# Fitting an antibody to the RelE toxin

A tyrosine sits between a proline and an arginine in a loop of RelE, just past a helix crowded with charged side chains. That loop and helix form much of the site considered here. The target is the addiction module toxin RelE from Nanoarchaeota, possibly one domain of the full protein, and the binder is an antibody Fv. All the structures and binding outcomes here come from computation, and none has been measured.

Target sequence: MFTIEYTDKVNKFLDKVKNRDPILYKSIVRKIEQIEESPYRFKPLRYDLKHYRRVHVKEPFVLVYKIDEKNRKIIIIDIDHHDKIYKKRFE

Starting antibody: VH: QVQLQQSGPELVRPGASVKMSCKASGYDFASFLLHWVKQRPGQALEWIGMIDPDDGDTTLNQKFRGKATLNVDKSSNTAYMQLSSLTSEDSAVYYCARRRRGKAYWGQGTTLTVSS VL: DIQMTQSPASLSASVGETVTITCRASENITGLLTWYQQKQGKSPQLLVYNADNLGEGVPSRFSGSGSGTQFSLKINSLQPEDFGGYFCQHNYSPTYTFGGGTKLEVK

Backbone model:
């Protein structure tokens, strides 16, 4: 069974925005539900990061996740401004 | 309780178009992908496509590109499918469905009959 | 599109028998496979999701197994209500496809 895991960074971000930006929070929750059903629906972050996928949430934010097929896990890695996401290195 | 209520049976002529509906209740409509499925009498299930009700983004089976068009109206929690240029091959029961983990919810089906 | 080859297309069996239905994917779909039961004139019902997890309220005589390209649904000790249609479907995006189905009939 594929389970959803959140990094500490994402949990902290979600706690912050839940009350401060409920439209963003709801957009994130909706996309996570879609990732759980259809993990390969959204595009890879970059060609050299094929194990990392991204989806746009409320502008200007992007959600990055990873599919760990061996352990049947989906890991929500980061949620940040698209300008910052495309500059980051993911390991 | 989650419910998907589909529109009633349709009897149409070849070459026409038809629009059928799927009204959702009992859950946050925009949060889950909605699927459309075709089944001709005595035949296998055939996936038509899916739509994200939040932003209208669709994915169609290549077989149904140019045949099926998927839309939603978030204000009424209703999904729509239009089928164009109808032929006898389009006579079938059409289902809408959503699922999450160990539970799937299907509409009751809409029967389409294309007849001269 | 990923093709799902389901076999057998039809199967005759008696109450109390154990049967196995298989589904083969044309490419690796990991474990993203669902089994549905469809009784005549009814909407499909989910039996197994993610290859080997039982759906809500599904009897334990049903079990799913497999990963990659080869998948099986096993029904132990068939009951009268188990006769009908069975379909596999992958949910490995961007598209979904169903197998051709298996008709399970009373012998």

Residues are numbered sequentially along each chain, and antibody residues are labelled heavy or light. Each design is built on, and compared with, the best one so far, the current lead. At first that is the starting antibody, which the modelling cannot place reliably on the target.

## Design 1: CDR-H1

The first substitution is D to S at heavy position 28, and it is predicted to make the antibody bind more weakly. Serine removes a negative charge and leaves a small hydroxyl. Neither version docks convincingly, so no particular contact can be blamed.

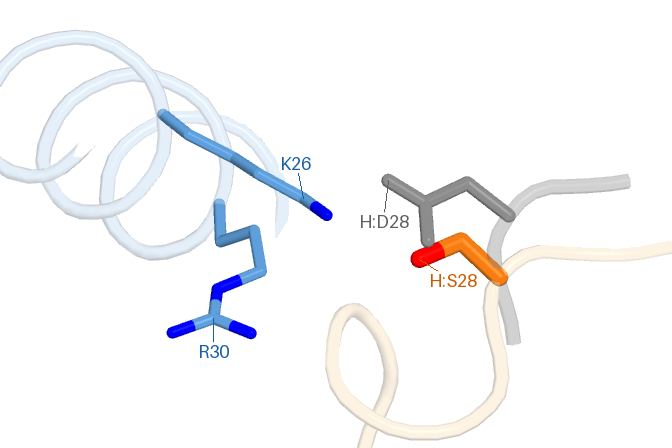
Heavy D to S at position 28 with target K26 and R30, showing the old side chain in gray, the new one in orange and the target's residues in blue. Dashes in these pictures mark polar contacts in a single prediction; the text counts only contacts that most of the models share.

## Design 2: CDR-L2

With D to M at light position 52, the antibody is predicted to bind more weakly. A short acid gives way to a flexible hydrophobic side chain, but the placement stays uncertain and offers no structural explanation.

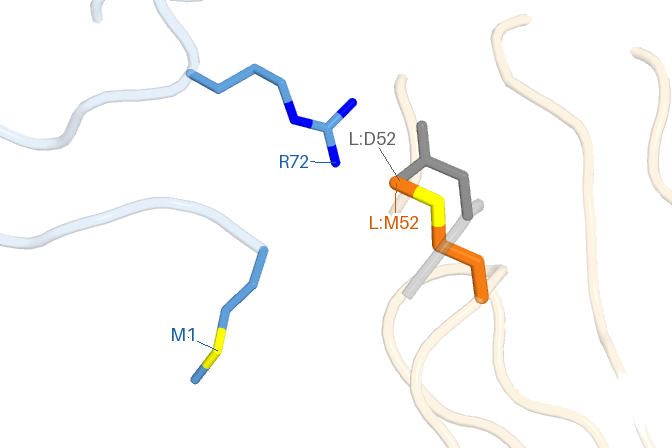
Light D to M at position 52, with target M1 and R72.

## Design 3: CDR-L3

Changing Y to F at light position 92 weakens predicted binding. The ring stays and only the hydroxyl goes. That group may matter here, but without a dependable complex I cannot assign it a partner.

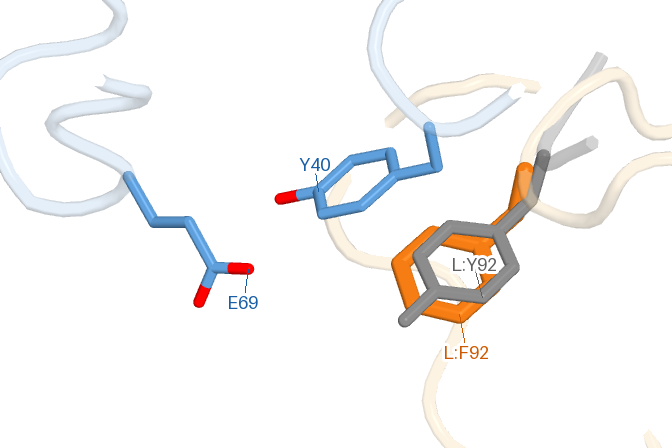
Light Y to F at position 92, with target Y40 and E69.

## Design 4: CDR-H2, CDR-L2 and CDR-L3

This design combines D to G at heavy position 57, D to S at light position 52 and Y to V at light position 96, and it is predicted to bind more weakly. Two acids and an aromatic ring disappear together. The docking is still unresolved, and the cost cannot be divided among them.

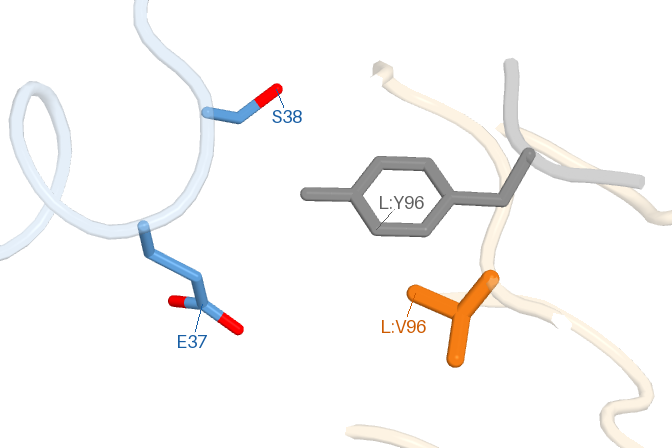
Light Y to V at position 96, with target E37 and S38.

## Design 5: CDR-H1

D to T at heavy position 28 gives a design expected to bind more weakly. Again there are no trustworthy contacts to read. Since serine and threonine both fall short of aspartate, the charge may be useful at this position.

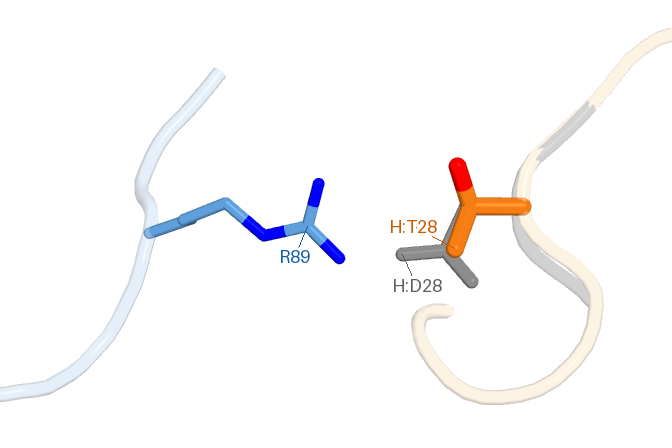
Heavy D to T at position 28 with target R89, the old binder laid onto the new pose.

## Design 6: CDR-H1, CDR-H2 and CDR-L3

Here S to N at heavy position 31 comes with D to H at heavy position 57 and Y to M at light position 92. Together they are predicted to bind more weakly. The antibody still has no settled orientation, and none of the three can be singled out.

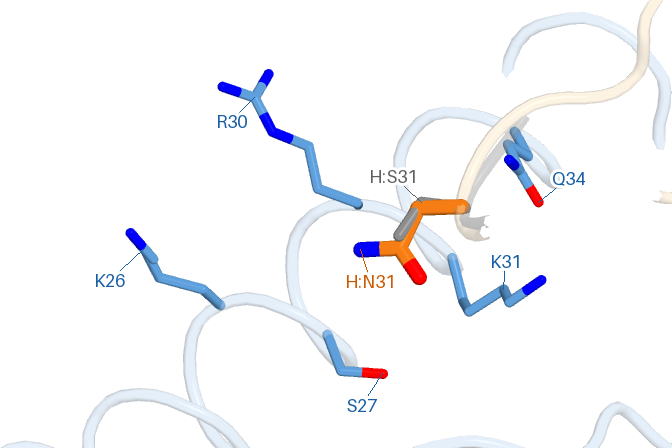
Heavy S to N at position 31 with target K26, S27, R30, K31 and Q34, the old binder laid onto the new pose.

## Design 7: CDR-L3

For N to S at light position 91, the prediction is weaker binding. Serine is shorter and offers fewer hydrogen bonds than an amide, though the model is too uncertain to show whether that is the cause. The starting antibody remains the current lead.

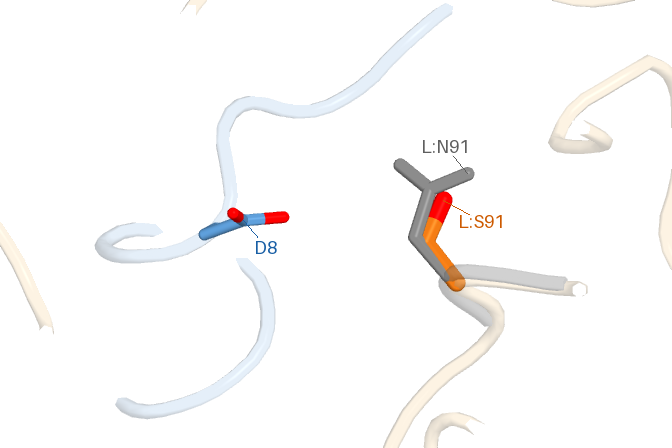
Light N to S at position 91 with target D8, the old binder laid onto the new pose.

## Design 8: CDR-H1

With S to D at heavy position 31, the antibody is predicted to bind far more tightly. For the first time it takes up a well-defined position, with the new aspartate forming a salt bridge to target R30 on the helix. A carboxylate complements arginine in both charge and hydrogen-bond geometry, which serine cannot do, and I infer that this pairing helps fix the orientation. This design becomes the current lead.

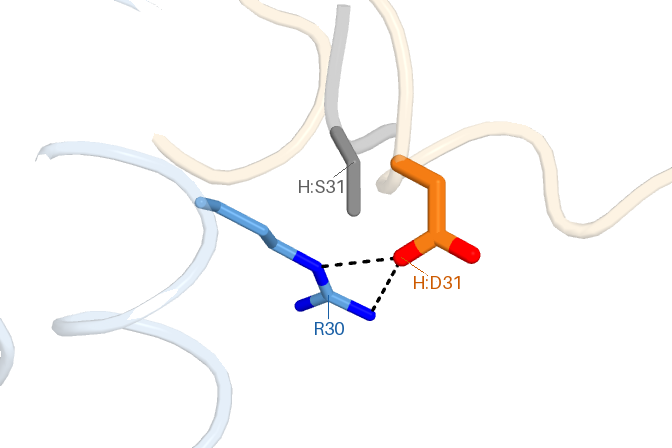
Heavy S to D at position 31, with target R30.

## Design 9: CDR-H2

Substituting D to E at heavy position 55 leaves predicted binding about the same. Both acids form a salt bridge with target K31, whose flexible side chain can presumably accommodate either length.

Elsewhere, heavy H35 gains a hydrogen bond to target E37, heavy R101 meets target E36, and light T30 meets target E69. Against that, salt bridges from heavy D57 to target R41 and from heavy R99 to target E37 go, as does a backbone hydrogen bond between light N91 and target S38. The exchange looks even, and aspartate stays.

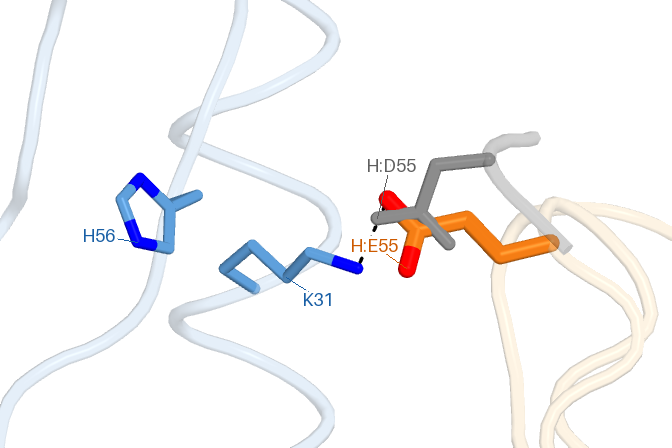
Heavy D to E at position 55, with target K31 and H56.

## Design 10: CDR-L3

Y to L at light position 92 is predicted to make the antibody bind far more weakly. In the current lead, this tyrosine lies against target Y40, hydrogen bonds to target E69 and makes a backbone hydrogen bond with target S38. With leucine, the whole complex loses its defined arrangement. In this background the ring and hydroxyl appear to help hold the light chain in place, so the tyrosine is kept.

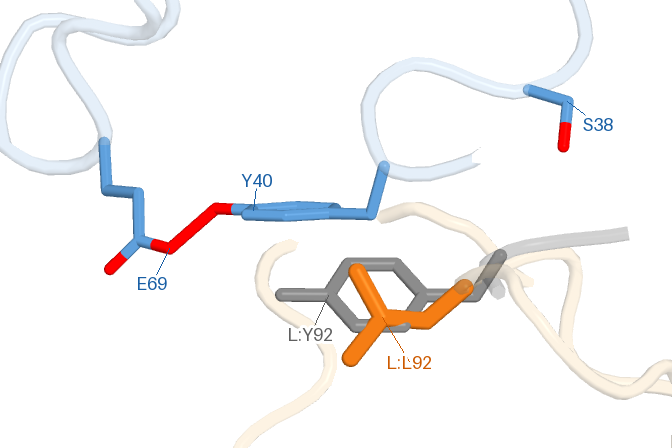
Light Y to L at position 92, with target S38, Y40 and E69.

## Design 11: CDR-H1

Next comes A to L at heavy position 30, which is predicted to bind more tightly. Alanine only grazes target R30, whereas the leucine residue makes a backbone hydrogen bond with it. A leucine side chain cannot supply that bond, so its bulk probably helps by seating the loop better against the arginine. The substitution joins heavy D31 in the current lead.

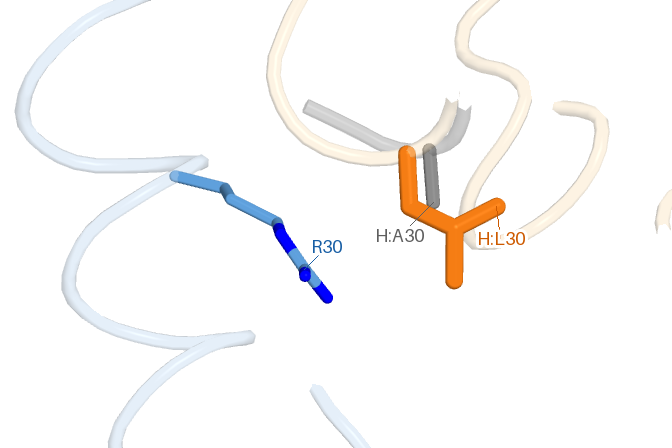
Heavy A to L at position 30, with target R30.

## Design 12: The three heavy-chain CDRs

Three heavy-chain substitutions, D to Q at position 31, D to S at position 52 and R to Y at position 100, together leave predicted binding essentially unchanged.

Each gives up a salt bridge and finds other partners. Heavy D31 pairs with target R30, while glutamine rests against target R30 and E33 and hydrogen bonds with target E33 and, through backbone, Q34. Heavy D52 engages target K31 and Q34, while serine hydrogen bonds to target R41. Heavy R100 pairs with target E33, while tyrosine lies against target E33 and E36 and hydrogen bonds to the latter.

Their neighbours shift too. Heavy L30 moves its backbone bond from target R30 to Q34, and heavy D54 leaves target R30 for K31 and Q34. The helix seems to accept a second polar network, so heavy D31 is dispensable in this combination. With no net gain, none of the three is kept.

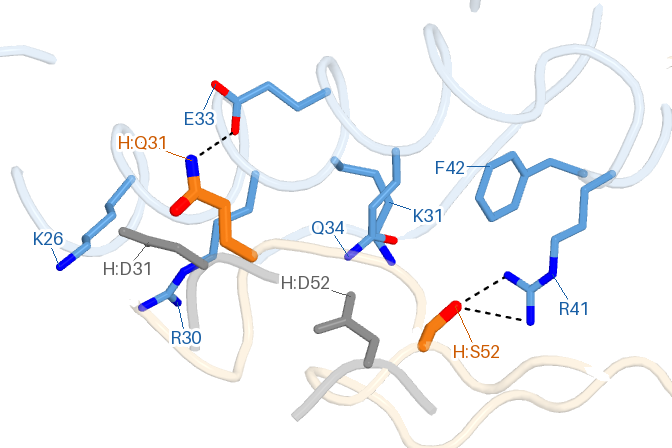
Heavy D to Q at position 31 and D to S at position 52, with target K26, R30, K31, E33, Q34, R41 and F42.

## Design 13: CDR-L1 and CDR-L3

In the light chain, T to V at position 30, Y to L at position 92 and T to P at position 95 yield a design predicted to bind more tightly.

Valine keeps the threonine's contacts with target F2 and E69 and adds target R72. Replacing a hydroxyl with a methyl should suit the phenylalanine. Light L92 loses the hydrogen bond to target E69 but preserves the packing on target Y40 and the backbone bond with target S38. Light position 95 makes no lasting contact as either residue, although proline could restrain the loop.

Nearby, light S93 gives up a backbone bond with target S38 and takes over from light P94 against target Y40. Light Y96 switches its hydrogen bond from target E37 to S38, and heavy R101 gains a backbone bond with target E37.

The leucine that is so costly alone in design 10 is therefore accommodated here. Valine, proline or the heavy L30 acquired in between might be responsible, and these designs do not separate them. All three substitutions enter the current lead.

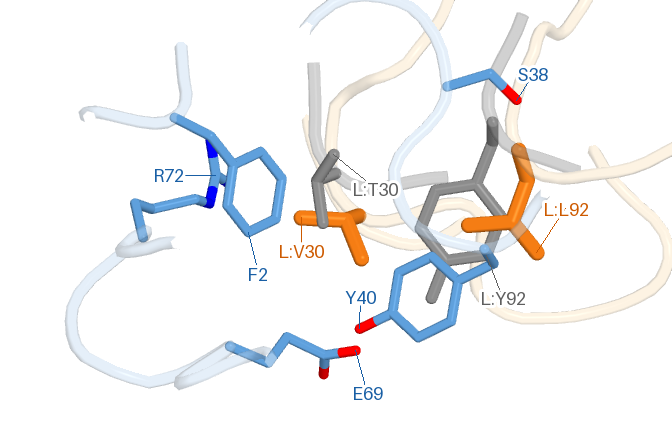
Light Y to L at position 92 and T to V at position 30, with target F2, S38, Y40, E69 and R72.

## Design 14: CDR-L3

Tighter binding is predicted for Y to H at light position 96. Tyrosine both presses against target S38 and hydrogen bonds to it, while the smaller histidine keeps just the hydrogen bond.

Heavy R100 gains a salt bridge to target E37, heavy R101 gains one to target E33, and heavy D57 adds a backbone bond with target R41. Heavy R99 loses its salt bridge to target E37, and the backbone bonds from heavy R101 to target E37 and light N91 to target S38 also go. My reading is that a smaller ring that is still polar lets CDR-H3 settle better against the glutamates. Histidine is carried forward.

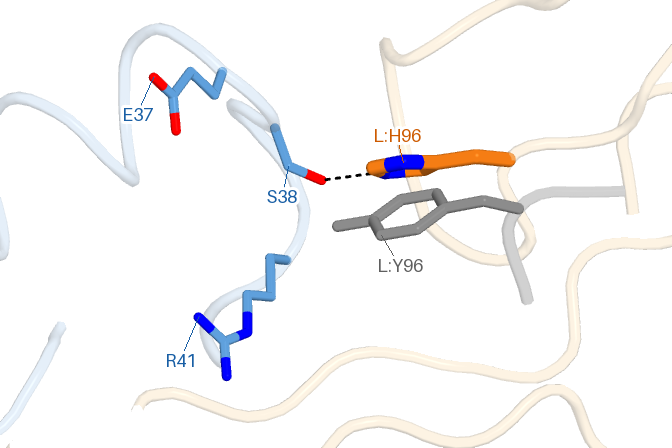
Light Y to H at position 96, with target E37, S38 and R41.

## Design 15: CDR-L1

With G to A at light position 31, the antibody is predicted to bind about as tightly as before. Glycine just brushes target R72, and alanine adds an equally marginal contact with target M1, while light S93 loses its packing on target Y40. The methyl seems too peripheral to matter, and glycine stays.

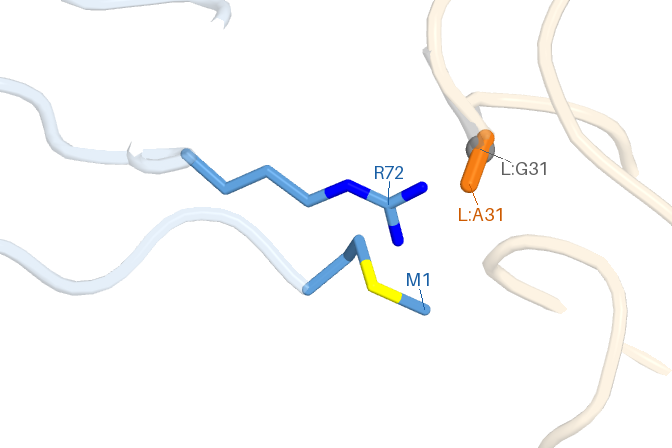
Light G to A at position 31, with target M1 and R72.

## What this target asks of a binder

The best overall is design 14, which has a confidently modelled interface and is predicted to bind far more tightly than the starting antibody. It carries heavy L30 and D31 with light V30, L92, P95 and H96.

Final antibody: VH: QVQLQQSGPELVRPGASVKMSCKASGYDFLDFLLHWVKQRPGQALEWIGMIDPDDGDTTLNQKFRGKATLNVDKSSNTAYMQLSSLTSEDSAVYYCARRRRGKAYWGQGTTLTVSS VL: DIQMTQSPASLSASVGETVTITCRASENIVGLLTWYQQKQGKSPQLLVYNADNLGEGVPSRFSGSGSGTQFSLKINSLQPEDFGGYFCQHNLSPPHTFGGGTKLEVK

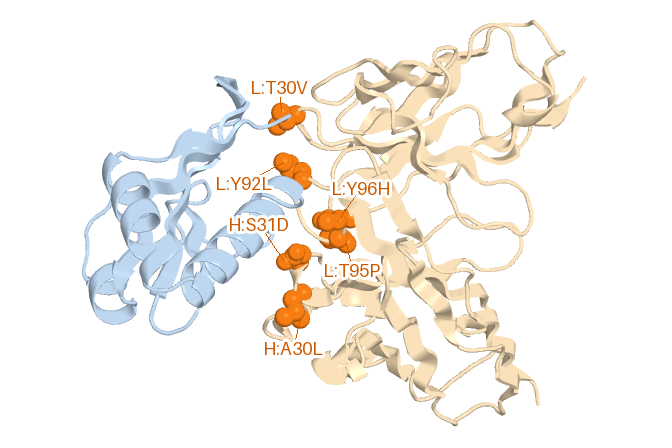
The whole final complex, with the target in pale blue, the binder in pale orange and the side chains that differ from the start as orange spheres.

The predictions favor a heavy chain that matches the target's charges. Heavy D28, D31 and D54 surround target R30, with heavy L30 packed against it. Heavy D52 and D55 pair with target K31, and heavy D57 with target R41. The acidic stretch of target E33, E36 and E37 takes the opposite charge, from heavy R100 and R101.

On the light chain, they favor modest hydrophobic side chains beside the target's aromatics: light V30 and L32 against target F2, and light L92 against target Y40, in a loop that also contains light P95. A compact polar ring at light position 96 suits target S38.

They argue against trading heavy D28 for a small hydroxyl residue, and against replacing light Y92 without supporting changes elsewhere. A longer acid at heavy position 55 or an added methyl at light position 31 brings no predicted benefit. The largest predicted gain comes from a single carboxylate at heavy position 31, facing target R30.